Researcher: The target is acylphosphatase: MSDLASVQIAVYGLVQGVFFRYFTEQKARQLGLTGYVRNLPQEGTVEVRAEGERNKLETLINYLKVGPPTAKVTDVTTKWSEYTGGYFAFHIRH

The starting nanobody, numbered sequentially along its chain, is: QVQLVESGGGSVQPGGSLRLSCVVSGYTSSIYVTGWFRQVPGKGLEWVSGILPRSGTTYYADSVKGRFTISQDNAKNTVYLQMNSLKPEDTAMYYCAADALDPSTGNWEDYWGKGTQVTVSS

In silico complex, binder last:
Amino acid sequence: MSDLASVQIAVYGLVQGVFFRYFTEQKARQLGLTGYVRNLPQEGTVEVRAEGERNKLETLINYLKVGPPTAKVTDVTTKWSEYTGGYFAFHIRH
Amino acid sequence: QVQLVESGGGSVQPGGSLRLSCVVSGYTSSIYVTGWFRQVPGKGLEWVSGILPRSGTTYYADSVKGRFTISQDNAKNTVYLQMNSLKPEDTAMYYCAADALDPSTGNWEDYWGKGTQVTVSS
Repeated sequence: MSDLASVQIAVYGLVQGVFFRYFTEQKARQLGLTGYVRNLPQEGTVEVRAEGERNKLETLINYLKVGPPTAKVTDVTTKWSEYTGGYFAFHIRH
Repeated sequence: QVQLVESGGGSVQPGGSLRLSCVVSGYTSSIYVTGWFRQVPGKGLEWVSGILPRSGTTYYADSVKGRFTISQDNAKNTVYLQMNSLKPEDTAMYYCAADALDPSTGNWEDYWGKGTQVTVSS
């Protein structure tokens, strides 16, 4: 646990209404990450904030570039920052 | 609002078959995807299969490909999951779910049924 980080992720494409948030929650929990995922309805995007080990965060980002089979991801953007420890689990936010 | 009611669960021996039904009611024209999830007690939800009602395109988790078939009957507002060659590891509560655009809010909303139990055992 030598390299903890935080990442803000935006996912673009056909990503709302395709079970994307449940896919994200499943993967993040399996990786031991904390944070949240939510739809941004006005933008048509999915927002993810995740914290934990950098290598696990990179693995999550790779999953999000693919998404669940029902989605069509066109782009993923990331902004890295310092680990905060402000999340106790990974949750879907509404 | 969208409502989902599952049926067709039950007990079957390994190698057997069951067909689950999900009757969808309410404002169904805004549904983008309908699908099936399953849950073993004490474990997380596992996605099983999905169908896009407008195109008819179907999707399957690797664990069920070749054994399960999702289909729809739009005249009856019903989605089916035909489960063949059932294994003990398929034992779970099966939930029908839909993601739809709620016309009153303009937001994508998740709708879930109450579940139907499938038990595969000798």

Modeller: Every structure and every verdict on binding here is a prediction from modelling, not a measurement.

Researcher: The first variant changes the binder's Tyr59 to Trp and Trp108 to Gln. Tyr59, in CDR2, rests on the target's Pro69 and Thr70. Trp108, in CDR3, lies against target Gln16 and Gly17 and hydrogen-bonds to Gln16. How does it fare?

Modeller: It is a poorer predicted binder, with no reliable placement on the target. One ring system grows and another disappears, and either could be responsible. The starting design remains the template, meaning the best so far.

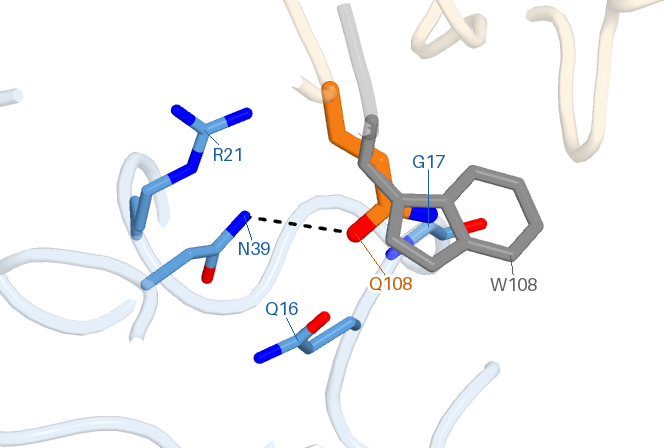
Binder Trp108 to Gln near Gln16, Gly17, Arg21 and Asn39, with the old side chain gray, the new one orange and target residues blue. Throughout, dashed lines are the polar contacts of just the one model drawn; the discussion ignores those that don't recur across predictions.

Researcher: What about Gly35 to Leu in CDR1 with Ala98 to Pro in CDR3? Both original residues only graze the target's Phe19.

Modeller: The calculation disfavors the pair and leaves the binding arrangement uncertain. Leucine may crowd the space beside Phe19, or proline may distort the base of CDR3.

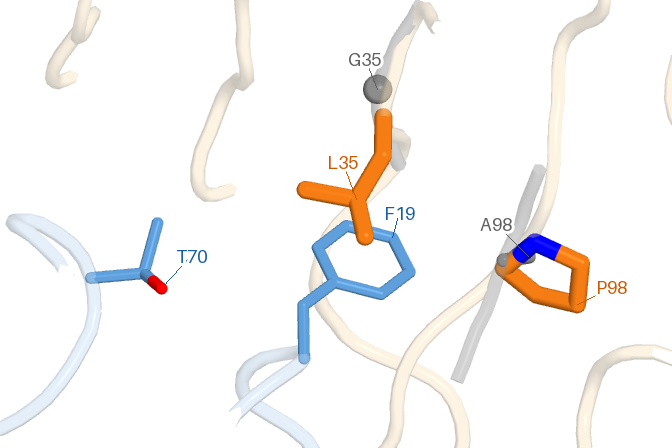
Binder Gly35 to Leu and Ala98 to Pro, overlaid on the template complex near target Phe19 and Thr70.

Researcher: Next come Val33 to Thr, Trp108 to Ser and Asp110 to Asn. Val33, in CDR1, touches target Val18 and Phe19, and Trp108 covers Gln16 and Gly17. Asp110, in CDR3, forms a salt bridge with target Arg21, and both touches and hydrogen-bonds to Tyr22.

Modeller: Predicted binding is essentially unchanged, so the template stays. Thr33 keeps the contact with target Phe19 and hydrogen-bonds to the Gly17 backbone. Ser108 hydrogen-bonds to target Arg21 and Asn39, while Asn110 lies against Phe19. These new contacts may offset the lost salt bridge and indole ring.

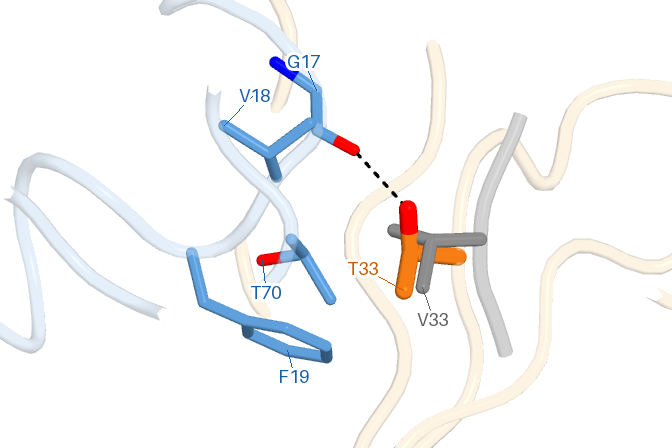
Binder Val33 to Thr beside target Gly17, Val18, Phe19 and Thr70.

Researcher: And Ala97 to Val with Ala98 to Glu? In the binder's CDR3, Ala97 sits against target Phe19, which Ala98 just brushes.

Modeller: That is a predicted loss, and no dependable complex emerges. A branched side chain may fit poorly beside the phenyl ring, or the added charge may be costly in a sheltered spot.

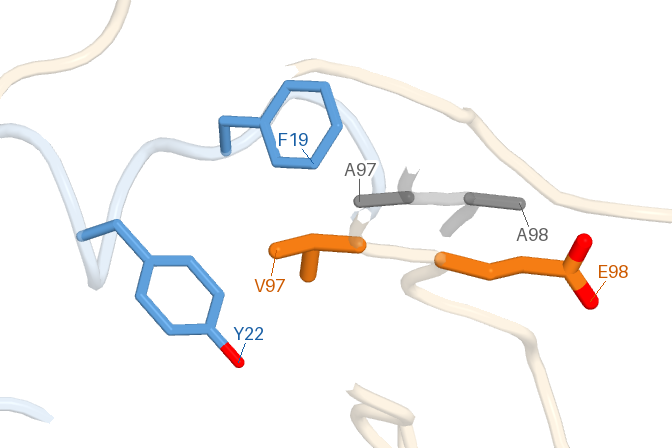
Binder Ala97 to Val and Ala98 to Glu near target Phe19 and Tyr22.

Researcher: Consider Asp99 to Asn with Trp108 to Leu, the latter again at target Gln16 and Gly17. Asp99, in CDR3, touches target Gly17 and Phe19, hydrogen-bonds to the Phe19 backbone and forms a salt bridge with Arg21.

Modeller: This variant is predicted to bind worse, and its position is unresolved. Asparagine has nearly aspartate's shape but no charge, so losing the salt bridge is a plausible cause. The leucine's share can't be separated here.

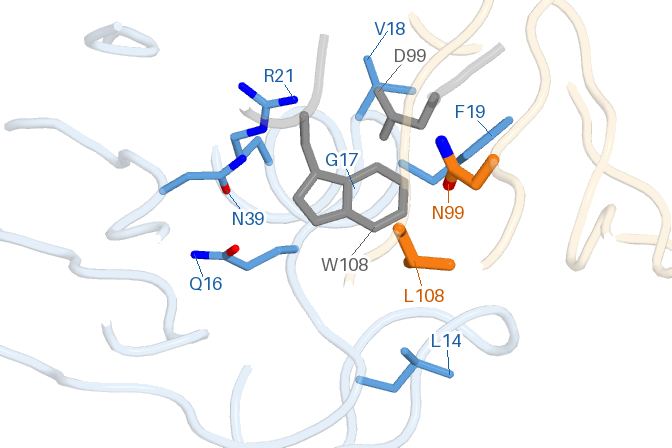
Binder Asp99 to Asn and Trp108 to Leu near target Gln16, Gly17, Phe19 and Arg21.

Researcher: In CDR1, what follows from Tyr32 to Leu and Val33 to Pro? Tyr32 scarcely reaches target Gly17, while Val33 meets Val18 and Phe19.

Modeller: Together they are predicted to destabilize the complex, with no trustworthy contacts to inspect. Proline removes a backbone NH and restricts the chain, which could shift CDR1, though the missing tyrosine may matter too.

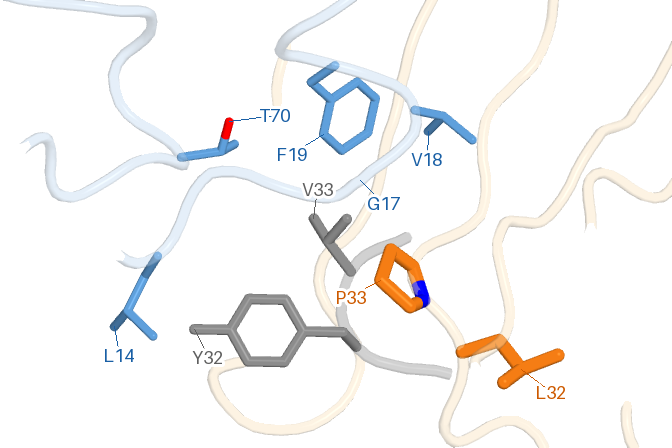
Binder Val33 to Pro and Tyr32 to Leu near target Gly17, Val18 and Phe19.

Researcher: Another variant has Tyr32 to Ala and Val33 to Leu, facing that same target loop, plus Asp110 to Ser, at the residue that engages target Arg21 and Tyr22.

Modeller: It comes out a poorer predicted binder, without a clear docking position. The earlier variant with Asn110 held level, so that lost charge alone seems an incomplete explanation. Reshaping CDR1 may contribute.

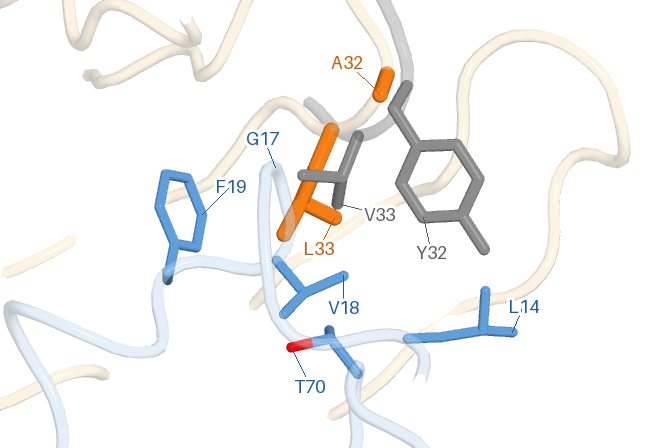
Binder Val33 to Leu and Tyr32 to Ala beside target Gly17, Val18 and Phe19.

Researcher: What does Tyr59 to Thr do by itself, at the contact with target Pro69 and Thr70?

Modeller: It gives a predicted loss, attributable this time to a single position. The complex is poorly defined, but aromatic rings commonly stack well on proline, and threonine is probably too short to replace that surface.

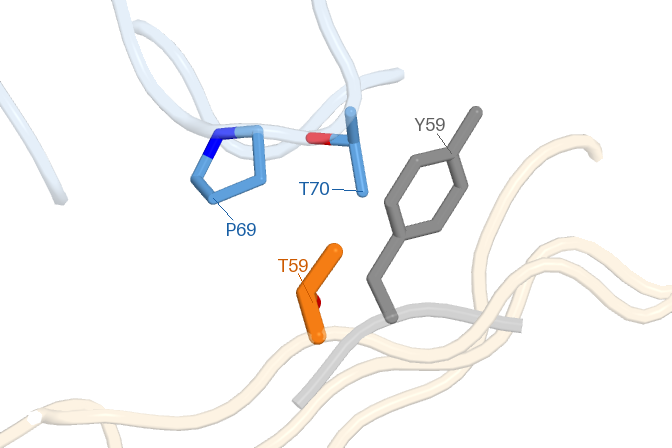
Binder Tyr59 to Thr opposite target Pro69 and Thr70.

Researcher: Now CDR3 takes Pro103 to Ser, Asn107 to Tyr and Asp110 to Phe. Pro103 has no lasting target contact, Asn107 skims target Pro41, and Asp110 makes its polar bonds to Arg21 and Tyr22.

Modeller: The calculation favors this variant, and it becomes the template. Phe110 nestles among target Phe19, Arg21, Tyr22 and Ile92, Tyr107 reaches His94, and Ser103 stays clear of the target. The binder's Asp99 also gains a hydrogen bond to the target's Val18 backbone. Covering a largely nonpolar patch may be worth more than Asp110's salt bridge, although no change is tested alone.

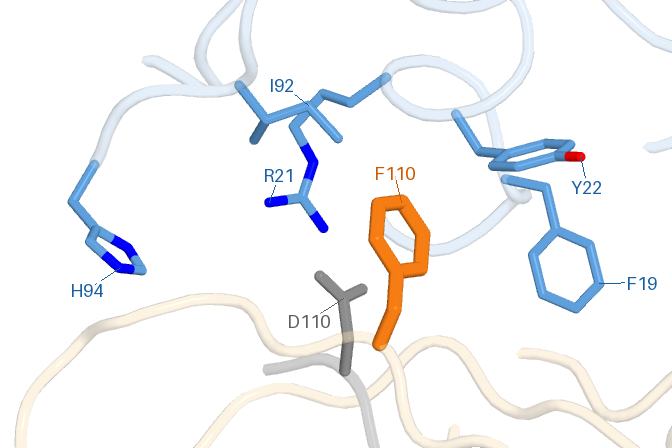
Binder Asp110 to Phe among target Phe19, Arg21, Tyr22, Ile92 and His94.

Researcher: From there, how about Tyr59 to Ser, Asp99 to Gln and Glu109 to Trp? Tyr59 covers target Pro69 and Thr70, Asp99 bonds to Arg21 and the Val18 and Phe19 backbone, and Glu109 lightly touches Arg21 and His94.

Modeller: The predicted loss is large, and no convincing arrangement is found. The binder gives up its ring at position 59 and two negative charges near target Arg21, any of which could contribute.

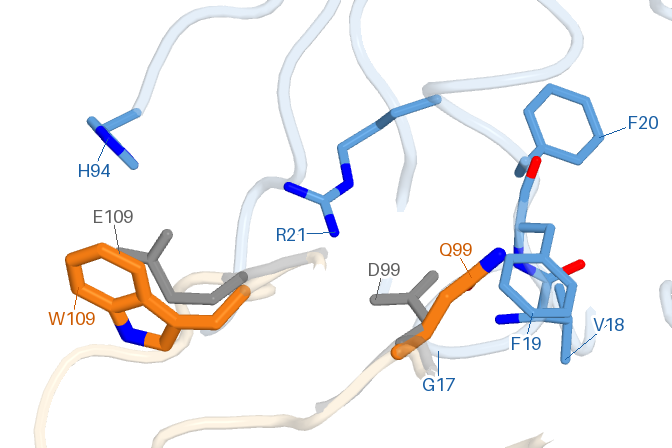
Binder Asp99 to Gln and Glu109 to Trp, overlaid on the template complex near target Val18, Phe19, Arg21 and His94.

Researcher: Then take Gly35 to Ser, Tyr59 to His and Phe110 to Leu. Gly35 is at the edge of target Phe19, Tyr59 is on Pro69 and Thr70, and Phe110 contacts Phe19, Arg21, Tyr22 and Ile92.

Modeller: This one is predicted to bind much worse and cannot be placed with confidence. Histidine and leucine offer less surface than the rings they replace, and serine adds atoms beside target Phe19. Which matters most is unclear.

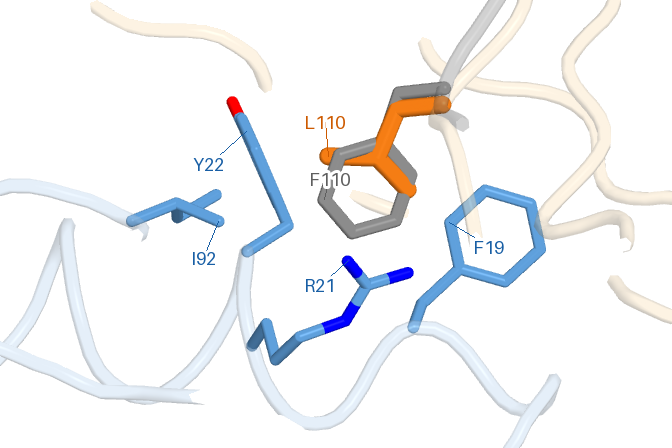
Binder Phe110 to Leu beside target Phe19, Arg21, Tyr22 and Ile92.

Researcher: What of Asp99 to Glu with Trp108 to Leu? Asp99 holds target Arg21 and the loop from Gly17 to Phe19. Trp108 now touches target Gln16, Gly17, Arg21 and Asn39, with a backbone hydrogen bond to Arg21.

Modeller: They bring a predicted gain, and both are carried forward. Glu99 retains the salt bridge with target Arg21 and the hydrogen bond to the Phe19 backbone. Leu108 touches Gln16 and keeps the backbone bond to Arg21. With no added contacts, the cause is not obvious. Still, Leu108 also appeared in the disfavored variant with Asn99, which suggests that the charge at 99 matters, though the templates differ.

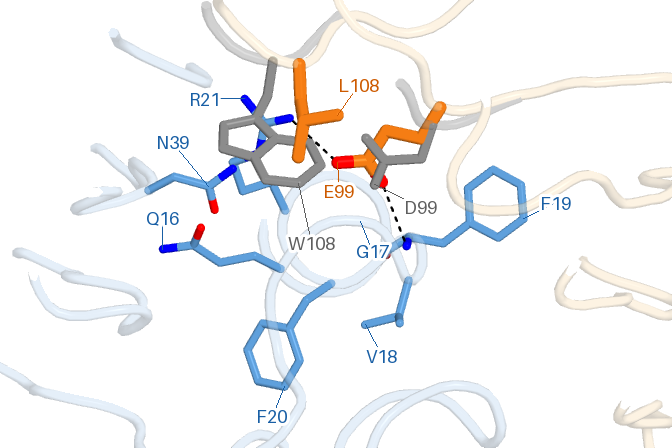
Binder Asp99 to Glu and Trp108 to Leu near target Gln16, Gly17, Phe19, Arg21 and Asn39.

Researcher: How does Thr57 to Ser fare? This CDR2 residue makes no persistent contact with the target.

Modeller: The variant is a better predicted binder and takes over as template. Ser57 doesn't engage the target either, although the binder's Glu99 now rests against target Phe19. Any effect is presumably indirect, and the contacts don't explain it.

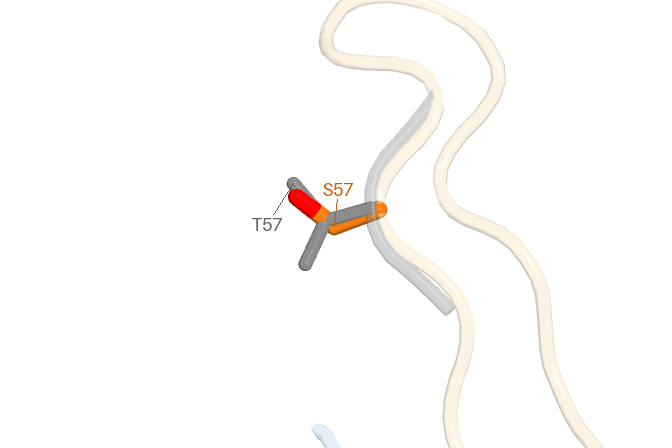
Binder Thr57 to Ser, with no target residue close enough to be drawn.

Researcher: Suppose we have Gly35 to Gln, Tyr59 to Leu and Glu99 to Tyr. Gly35 borders target Phe19, Tyr59 meets Pro69 and Thr70, and Glu99 bonds to Arg21 and the Val18 and Phe19 backbone.

Modeller: The calculation strongly disfavors them, and the binder finds no settled position. Tyrosine cannot form the salt bridge, leucine lacks a flat ring, and glutamine needs far more room than glycine. All three are plausible causes.

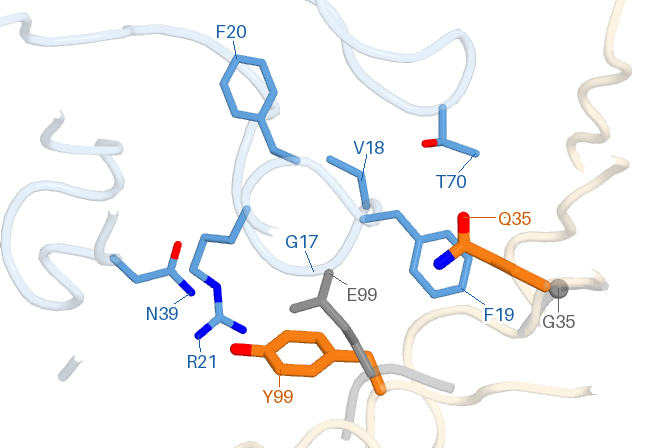
Binder Glu99 to Tyr and Gly35 to Gln, overlaid on the template complex near target Gly17, Val18, Phe19 and Arg21.

Researcher: And Val33 to Ile, Ala97 to Thr and Ala98 to Arg? Val33 lies along target Gly17, Val18 and Phe19, and both alanines now make only glancing contact with Phe19.

Modeller: They are predicted to destabilize the complex greatly. Ile33 adds a contact with target Thr70 and Thr97 presses on Phe19, but Arg98 has no stable partner, and the binder's framework Trp112 loses its contact with target Tyr22. Extra bulk may push the surfaces out of alignment, so added contacts need not mean a better fit.

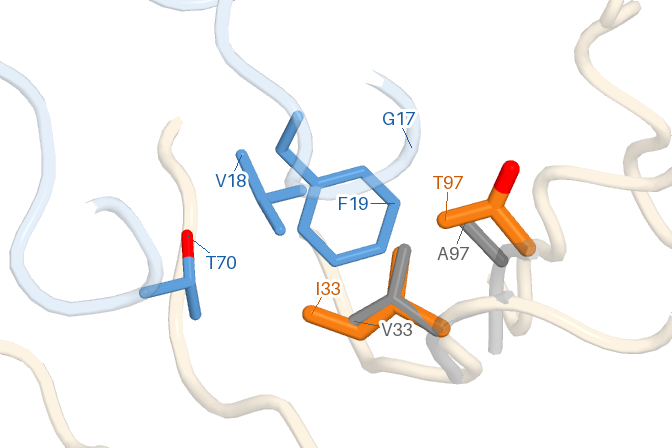
Binder Val33 to Ile and Ala97 to Thr near target Gly17, Val18, Phe19 and Thr70.

Researcher: What happens with Val33 to Pro and Leu108 to Tyr? Val33 contacts target Gly17, Val18 and Phe19, while Leu108 touches Gln16 and bonds through its backbone to Arg21.

Modeller: The result is a much poorer predicted binder with no credible placement. Position 108 has accommodated the larger tryptophan, and both variants containing Pro33 are disfavored, so proline is the likelier cause, though it is never isolated.

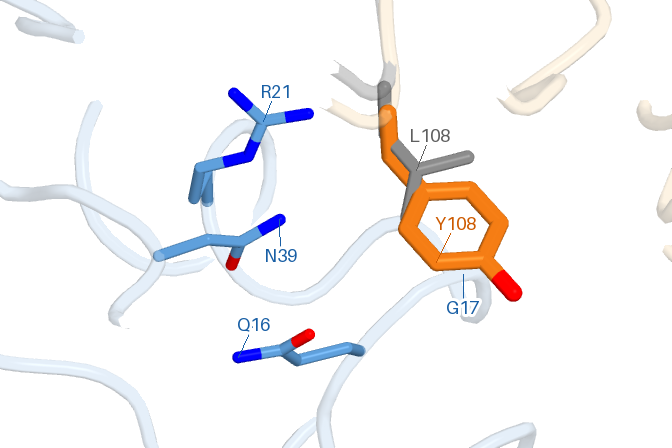
Binder Leu108 to Tyr near target Gln16, Gly17, Arg21 and Asn39.

Researcher: Which design is best overall?

Modeller: It is the template carrying Thr57 to Ser, Asp99 to Glu, Pro103 to Ser, Asn107 to Tyr, Trp108 to Leu and Asp110 to Phe. It is predicted to bind far better than the start, with moderate confidence in the modelled interface.

Its sequence is: QVQLVESGGGSVQPGGSLRLSCVVSGYTSSIYVTGWFRQVPGKGLEWVSGILPRSGSTYYADSVKGRFTISQDNAKNTVYLQMNSLKPEDTAMYYCAAEALDSSTGYLEFYWGKGTQVTVSS

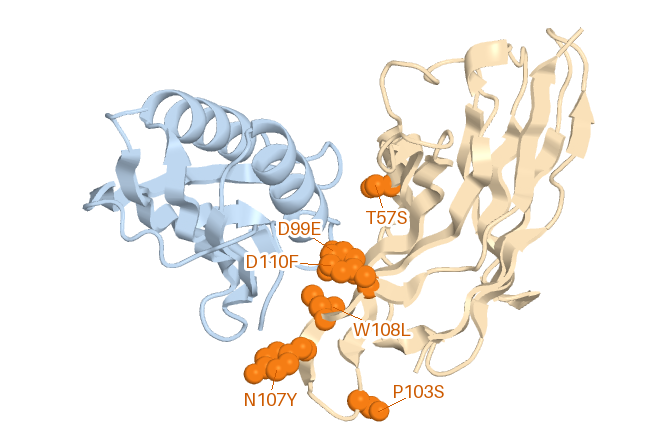
The whole final complex, with the target pale blue, the binder pale orange and side chains that differ from the start as orange spheres.

Researcher: So what does this target want from a binder?

Modeller: The predictions favor nonpolar cover for the target's Phe19 and Tyr22, supplied by the binder's Val33, Phe110 and framework residues Phe37, Leu45 and Trp112. They also favor an acid at binder position 99, pairing with target Arg21 and hydrogen-bonding to the Val18 and Phe19 backbone. Binder Trp47 and Tyr59 provide rings against target Pro69, and Tyr107 reaches target Pro41 and His94. Position 108 appears more tolerant, with leucine in the best design.

The calculations argue against replacing binder Tyr59, removing the charge at 99, putting proline at 33, or enlarging Gly35, Ala97 and Ala98 near target Phe19. Of those warnings, only the one about Tyr59 has support from a single change. The rest are inferred from combinations.